# Mutational analysis of a minibinder against a bacterial HIT domain-containing protein

The target was a bacterial HIT domain-containing protein, or possibly one domain of it, and the binder was a 65-residue miniprotein. All structures and effects on binding reported here came from computation, not experiment.

Target sequence: MAIVRGMAGTLGERTGDRPRYGRGPVGSAVMSTVFTKIIDGELPGRFVWSDERCAGFLSINPLGPGHTLVVPREEVDHWVDADPDLVAHLTGVCHTIAKAVEAIWQPPRVGFLVAGFEVPHLHLHVFPAWDMRAFDFANAAKSVDDAEQDGIAERLRTTLREAGHGDRVATSGKL

Starting design: NGSFEDFKMVMQLFGQMGESGEKTLAEMKAYARGYKEEYVKNADDENAARIIQHYKDFIAAIEAQ

In silico complex, binder last:
């Protein structure tokens, strides 16, 4: 799997989603993961979805345009260990985002996968796929163009709003 | 190992903030050191060494720009 760097972050503090920090919960890791840092607004993210249980934001190493990570606010590592109700919720969110991806890019398939070997925080992948090579992280983009990613995020937000999910769509890249 | 890979992604995202002009070089170096200290504290010896080396490479890269 290829992980690559390199693009300008988003601005600003995230409101409404800031009250939970991932550090110091009883009986869990002292240190928050990178995904919790993104959700808390410490690190940049291009958010397209926010609800009480999860966030959706663009991958910085996409397998296809609009590659979105759906991430629970609760830090669980392996999806098999997640509460069944959380798994069902996350999958439903992925399905909703997949419909937006299909509407925008009209791919032959919308990919959906869970891997989890690098970041110890459950994240579900949704991305447009034109062939099986899209499912190989070795083919993931090593960098992205910020203006292009900003435009993609706004297209996803607009499409999700039009589909009736306006109360779940991040505003102007904020949670 | 997740702690080193998590650190790598933190530095990648943090580097984006510097490229956008949100932080000065001095601020980037100070924050990068803070992240390195956080991750080293929570890593085993092997991953701590990898984190420290990656941090040094990051500092060298941003100083060369």
């Amino acid at each position: 799997m290829a992980i690559v760097r390199g693009m300008a972050g988003t601005l600003g503090e995230r409101t409404g989603d800031r009250p939970r920090y991932g550090r110091g919960p009883v009986g869990s890791a002292v240190m928050s993961t990178v995904f919790t840092k993104i959700i808390d607004g410490e690190l940049p993210g291009r958010f397209v979805w926010s609800d009480e249980r999860c966030a959706g934001f663009l991958s910085i190493n996409p397998l296809g345009p609009g590659h979105t990570l759906v991430v629970p606010r609760e830090e669980v590592d392996h999806w098999v260990d997640a509460d069944p109700d959380l798994v069902a919720h996350l999958t439903g969110v992925c399905h909703t985002i997949a419909k937006a991806v299909e509407a925008i890019w009209q791919p032959p398939r919308v990919g959906f996968l869970v891997a989890g070997f690098e970041v110890p925080h459950l994240h579900l992948h949704v991305f447009p796929a034109w062939d099986m090579r899209a499912f190989d992280f070795a083919n993931a983009a090593k960098s992205v163009d910020d203006a292009e990613q900003d435009g993609i995020a706004e297209r996803l937000r607009t499409t999700l709003r039009e589909a009736g999910h306006g109360d779940r769509v991040a505003t102007s890249g904020k949670l | 190992n997740g702690s080193f890979e998590d650190f790598k992604m933190v530095m990648q995202l943090f580097g984006q903030m510097g490229e956008s002009g949100e932080k000065t070089l001095a601020e980037m170096k100070a924050y990068a050191r803070g992240y390195k200290e956080e991750y080293v504290k929570n890593a085993d010896d092997e991953n701590a060494a990898r984190i420290i080396q990656h941090y040094k490479d990051f500092i060298a890269a941003i100083e060369a720009q």

The starting model met the target with two helices. On helix 1, binder M9, V10, Q12, L13 and M17 covered a hydrophobic surface formed by target V34, F35, I38, L43, P44, I60 and V119. Binder D6 hydrogen-bonded to the backbone of target V34, and binder E5 lay against the like-charged target E118. On helix 2, binder Y35 hydrogen-bonded to target E42, binder E38 formed a salt bridge with target K37, and binder E38, Y39 and N42 gathered around target M31.

Each variant was built on and compared with the baseline, the best design up to that point. All mutations were in the binder.

## 1. Q16V and Y39I

Binder Q16, on helix 1, grazed target P44 and I60, while Y39, on helix 2, rested on target M31. Variant Q16V/Y39I behaved in the prediction as a severely compromised binder and was dropped. It could not be placed reliably on the target. Both new residues are β-branched and may have destabilized their helices, but their effects could not be separated.

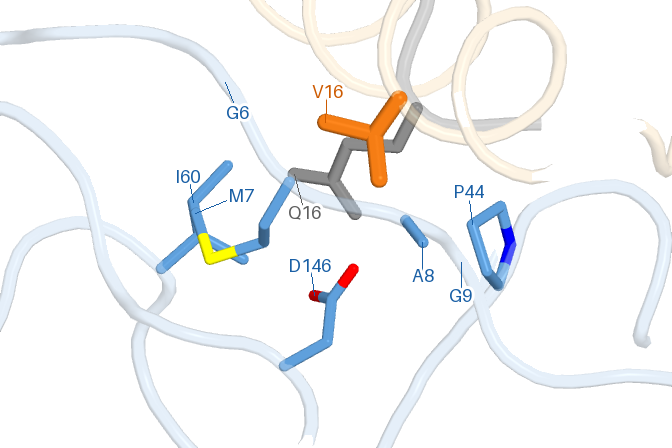
Q16V laid onto the earlier pose near target P44, I60 and D146, with the old side chain gray, the new one orange and target residues blue. The close-ups each come from a single predicted structure, whose polar contacts are dashed; the discussion ignores those that don't recur across predictions.

## 2. E19R

Binder E19, on helix 1, had no consistent contact with the target. Versus the baseline, E19R was predicted to bind far better, and it became the new baseline. The arginine had no consistent partner in this model either, so contacts did not explain the gain. Reversing the charge may have improved longer-range electrostatics.

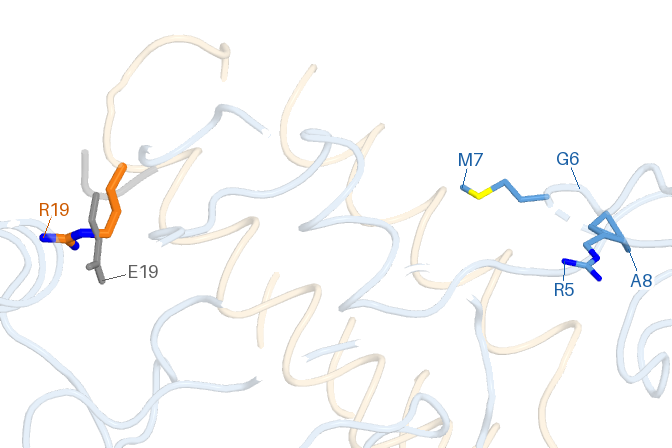
E19R with target R5, G6, M7 and A8.

## 3. E5D and M9E

On helix 1, binder E5 lay against target E118, and binder M9 against target V34, F35 and V119. Upon mutation to E5D/M9E, the modelled complex formed much less readily, and the pair was discarded. No dependable binding mode emerged. Burying a carboxylate among hydrophobic residues was a plausible cost, though E5D may also have contributed.

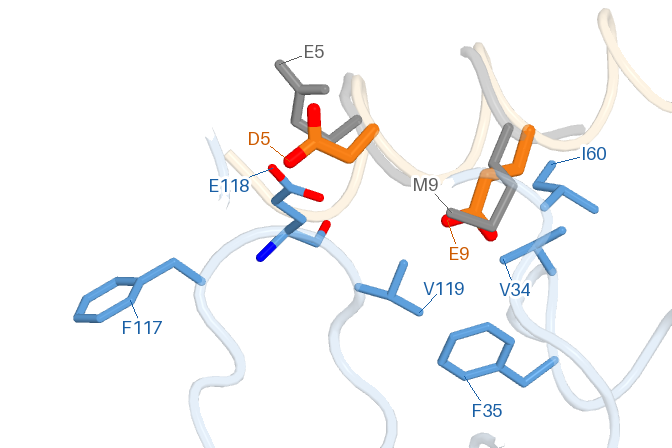
M9E and E5D laid onto the earlier pose, with target V34, F35, E118 and V119.

## 4. N1D and E38H

Binder N1, in the terminal loop, brushed target F117, while binder E38 touched target M31 and paired with target K37. Predicted affinity following N1D/E38H turned out much lower, so the baseline stood. The binder's position became uncertain. A mostly neutral histidine would be a poor salt-bridge partner for lysine, but neither mutation was tested alone.

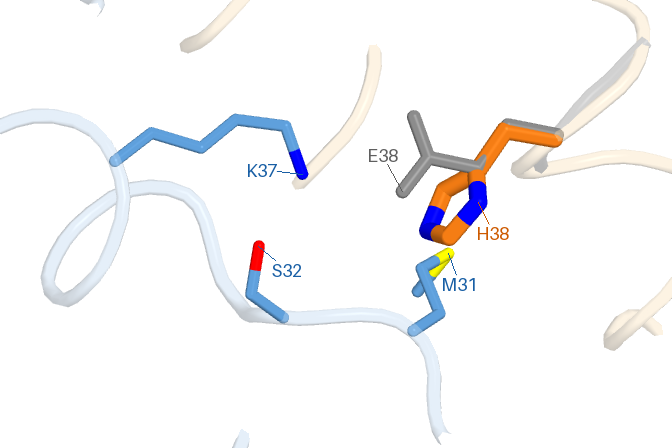
E38H laid onto the earlier pose, with target M31, S32 and K37.

## 5. V10E

Binder V10, on helix 1, sat against target V34 and L43. Next to the baseline, the V10E variant was predicted to bind worse and was not kept. The glutamate retained both neighbors and formed a salt bridge with target K37. The binder shifted, pairing its R19 with target D146 but breaking the hydrogen bond from its D6 to target V34. The new ion pairs apparently did not make up for that loss and for placing a charge on a hydrophobic patch.

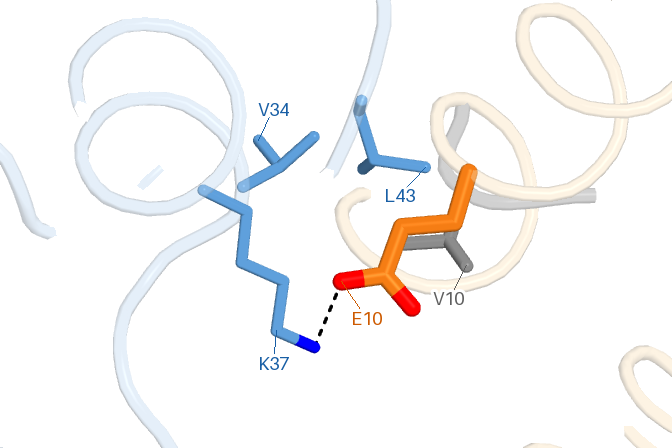
V10E with target V34, K37 and L43.

## 6. M9S

Binder M9 reached target V34, F35 and V119. In simulations of the complex, the M9S variant bound much less favorably than the baseline and was set aside. The binder moved, and serine touched only target V34. A small polar side chain probably left this hydrophobic site underfilled.

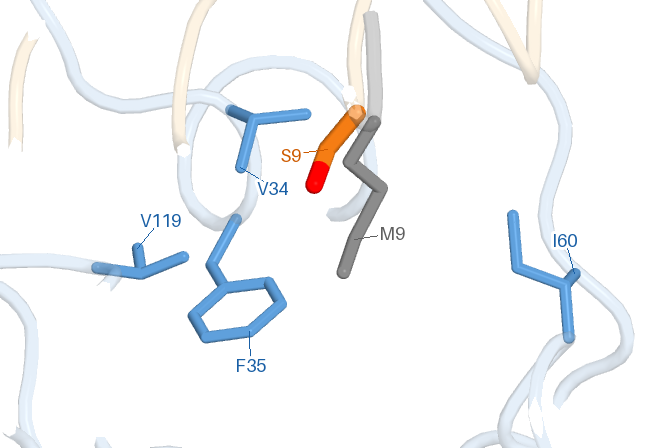
M9S with target V34, F35, I60 and V119.

## 7. Y35K

Binder Y35, on helix 2, leaned on target K37 and hydrogen-bonded to target E42. Variant Y35K behaved as a badly compromised binder in the model, so tyrosine stayed. No reliable placement was found. Lysine removed the ring and its hydroxyl and may also have been repelled by target K37.

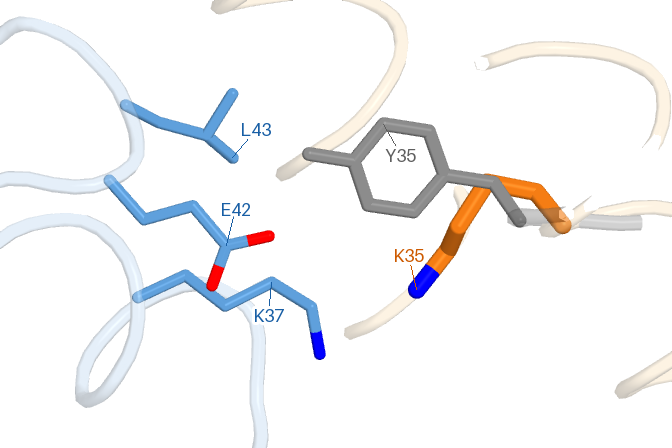
Y35K laid onto the earlier pose, with target K37, E42 and L43.

## 8. D6L

Binder D6, on helix 1, touched target T33, V34 and P120 and hydrogen-bonded to the V34 backbone. Versus the baseline, D6L was predicted to bind about equally well and was not adopted. Leucine settled on target V119 as the binder shifted. Binder Q12 gained hydrogen bonds to target N61 and the I60 backbone, and binder F14 met target L43. These gains may have offset the loss of the aspartate's hydrogen bond, binder V10's packing and binder E38's salt bridge.

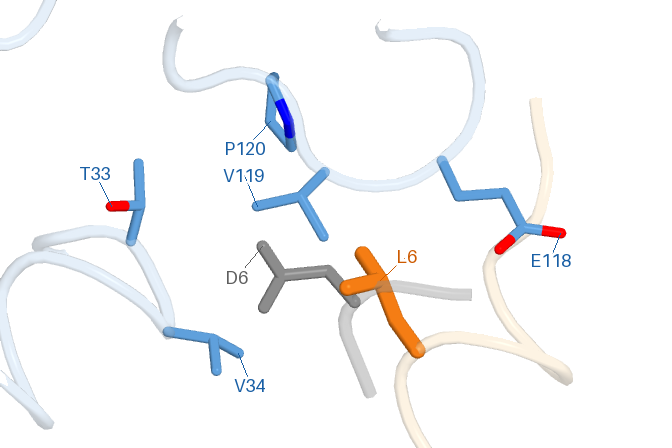
D6L with target T33, V34, V119 and P120.

## 9. M9L

Binder M9, spanning target V34, F35 and V119, was exchanged for another hydrophobic residue. Upon M9L, the complex was predicted to form less readily, and methionine was retained. In a shifted pose, leucine reached only target V34. The penalty was milder than with serine, suggesting that hydrophobicity helped but that methionine's long, unbranched shape mattered too.

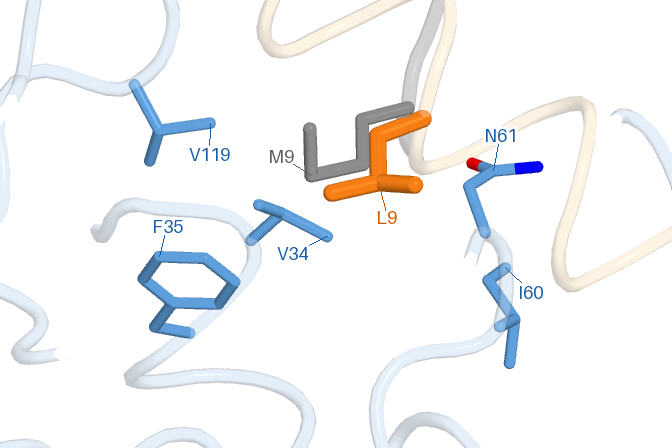
M9L with the old binder laid onto the new pose, near target V34, F35 and V119.

## 10. Q16F

Binder Q16 made glancing contact with target P44, R46 and D146. Computed affinity following Q16F was lower, and the mutation was dropped. The ring found no lasting partner. This partly charged edge of the site may suit a flexible polar residue better than a hydrophobic one.

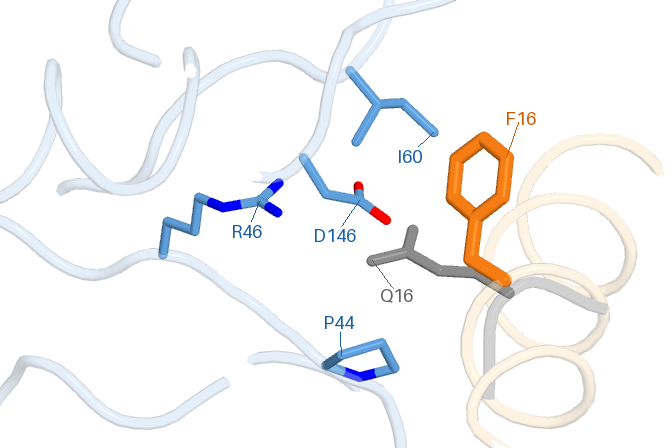
Q16F with target P44, R46, I60 and D146.

## 11. Y31M

Binder Y31, on helix 2, did not consistently touch the target. Next to the baseline, the Y31M variant was expected to bind about equally well and was not carried forward. Methionine also stayed clear of the target, which fitted a position outside the main interface.

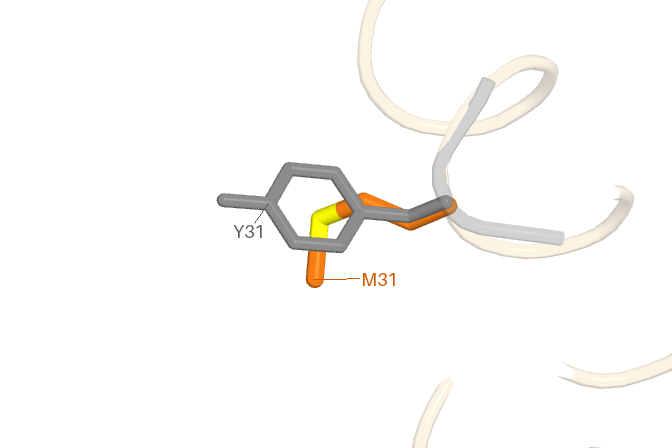
Y31M, with no target residue close enough to be drawn.

## 12. L13K

Binder L13, on helix 1, nestled among target I38, L43, P44 and I60. In simulations, the L13K variant bound far less favorably than the baseline and was rejected. The complex had no well-defined arrangement. Stripping water from a charged amine to fit it into this nonpolar cluster was probably too costly.

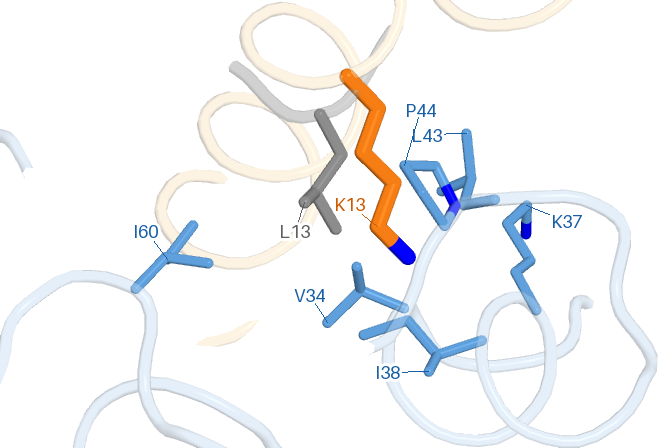
L13K laid onto the earlier pose, with target I38, L43, P44 and I60.

## 13. L13S and N42L

Binder L13 occupied that same cluster, and N42, on helix 2, touched target M31. Variant L13S/N42L was modelled as a compromised binder, leaving the baseline unchanged. The pose shifted, with serine only skimming target L43, P44 and I60, while the new leucine contacted target A29 and M31. Lost packing at binder position 13 may have outweighed any gain at 42, although neither was isolated.

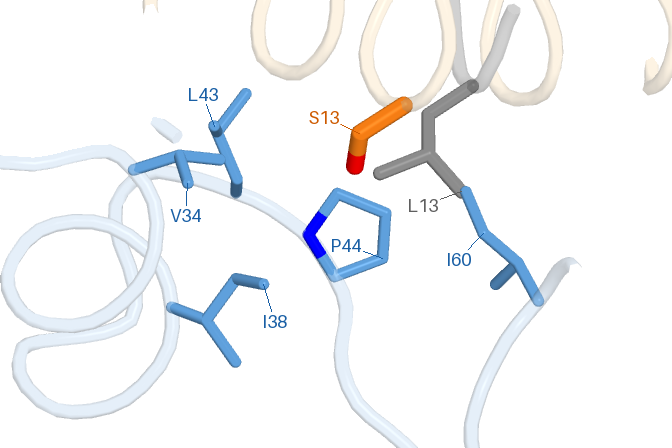
L13S with target I38, L43, P44 and I60.

## 14. M17A

Binder M17, on helix 1, lay over target L43 and P44. Versus the baseline, M17A bound about equally well in the prediction and was not kept. Alanine still touched target P44, and a shift let binder R19 pair with target D146. Either the long side chain added little, or the salt bridge compensated for it.

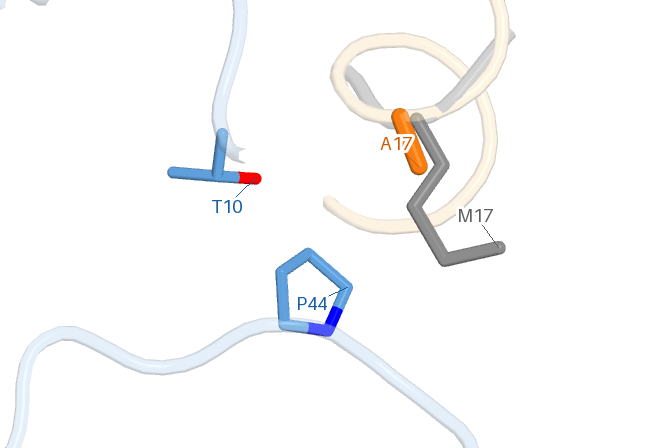
M17A with the old binder laid onto the new pose, near target T10 and P44.

## 15. D6E

Binder D6 hydrogen-bonded to the backbone of target V34 and touched target T33, V34 and P120. Upon D6E, the modelled complex formed far more readily, and the mutation joined E19R in the baseline.

Glutamate preserved the backbone hydrogen bond while reaching target V119. Binder Q12 gained hydrogen bonds to target N61 and the I60 backbone, and binder F14 met target L43, although binder E38 lost its salt bridge. D6L had produced similar gains without net benefit. The extra methylene probably allowed them without sacrificing the bond to target V34 or binder V10's packing.

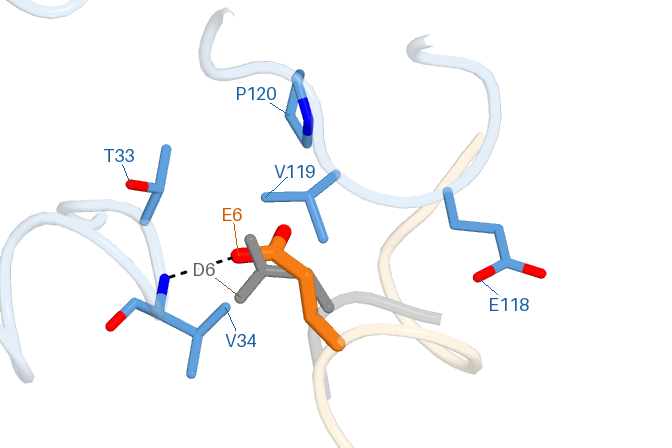
D6E with target T33, V34, V119 and P120.

## 16. Y35V and Y39W

Binder Y35 now lay against target K37, E42 and L43, hydrogen-bonding to E42, and binder Y39 rested on target M31. Predicted affinity following Y35V/Y39W turned out lower, so both tyrosines stayed. Valine lost touch with the target, tryptophan remained on target M31, and binder Y31 picked up a hydrogen bond to target E42. The missing ring at binder position 35 was the likelier cause, consistent with Y35K, though tryptophan's share was unknown.

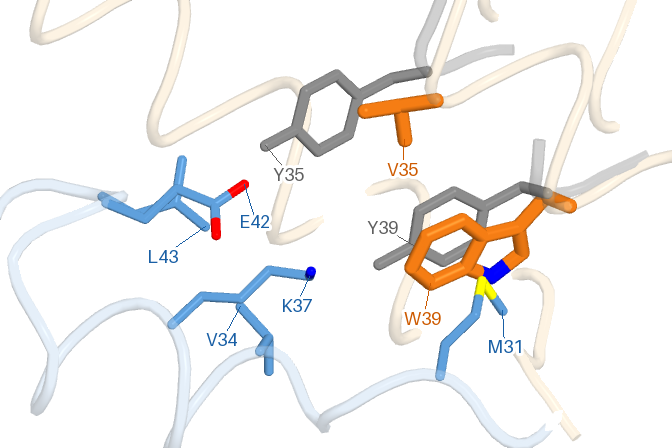
Y39W and Y35V with target M31, K37, E42 and L43.

## 17. S3I and F14V

On helix 1, binder S3 had no regular partner, and binder F14 contacted target L43. Next to the baseline, the S3I/F14V variant was predicted to bind far better, and both mutations were carried forward.

Isoleucine only brushed target Y21, M31 and E118, and valine only grazed target L43. Binder E38 regained its salt bridge with target K37, and binder M9 traded target V34 for E118. Binder E6 lost contact with target P120, and binder Q12 lost its bond to the target I60 backbone. These mixed changes did not clearly explain the gain, and neither mutation could be credited alone.

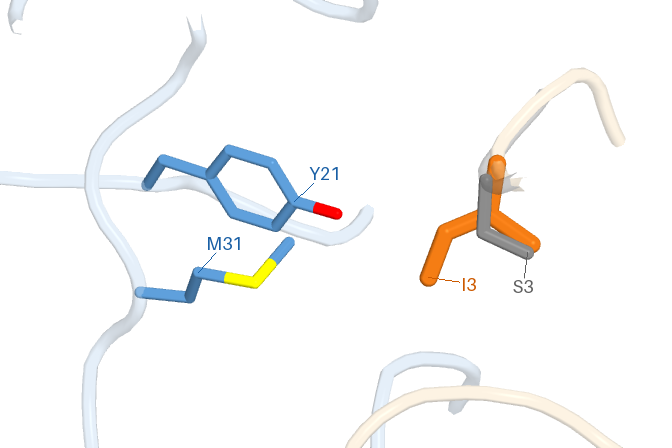
S3I with the old binder laid onto the new pose, near target Y21 and M31.

## 18. I3F

Binder I3 lightly touched target Y21, M31 and E118. In simulations, the I3F variant bound about as favorably as the baseline, and isoleucine was retained. Phenylalanine lay against target M31, but firmer contact at this peripheral position apparently added little.

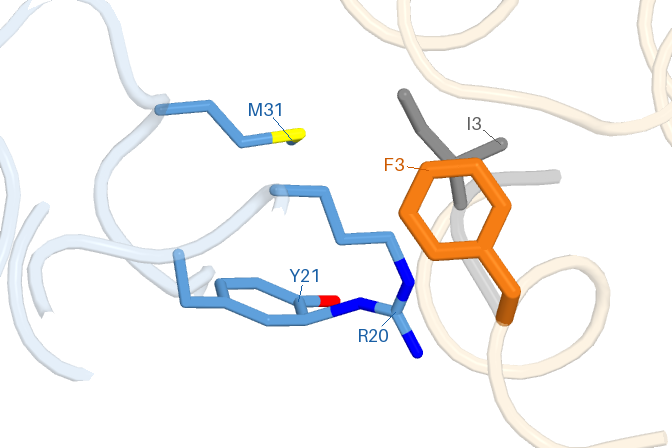
I3F with target R20, Y21 and M31.

## The final design

The best design overall was variant 17, carrying S3I, D6E, F14V and E19R.

Final sequence: NGIFEEFKMVMQLVGQMGRSGEKTLAEMKAYARGYKEEYVKNADDENAARIIQHYKDFIAAIEAQ

It was predicted to bind far better than the start, and its interface was modelled with confidence. Both helices remained engaged. Binder Q12 hydrogen-bonded to target N61, binder Q16 rested on target P44, and binder R19 formed a salt bridge with target D146.

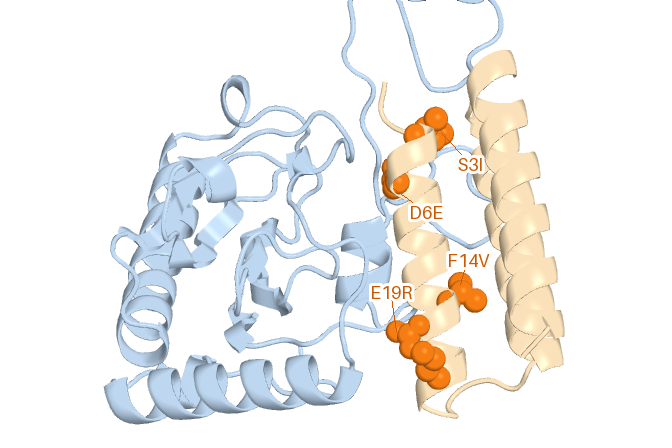
The final complex, with the target pale blue, the binder pale orange and side chains that differ from the start as orange spheres.

## What this target wants from a binder

The predictions favored a hydrophobic face on binder helix 1: methionine at 9 to reach target V119, valine at 10 against target V34 and L43, and leucine at 13 among target I38, L43, P44 and I60. Around it, they favored glutamate at binder position 6 for the target V34 backbone, glutamine at 16, and arginine over glutamate at 19. Isoleucine at 3 and valine at 14 were favored as a pair, while binder positions 3, 17 and 31 each tolerated a substitution.

On helix 2, the predictions favored keeping binder Y35 against target K37 and E42. Less certainly, they favored binder E38 and Y39 around target K37 and M31, since these were only changed alongside other mutations.

The changes to avoid were charges within the hydrophobic face, shorter side chains at binder position 9 and probably 13, hydrophobic replacements at 16, and loss of the tyrosine at 35. An added salt bridge or packing contact did not by itself ensure better predicted binding.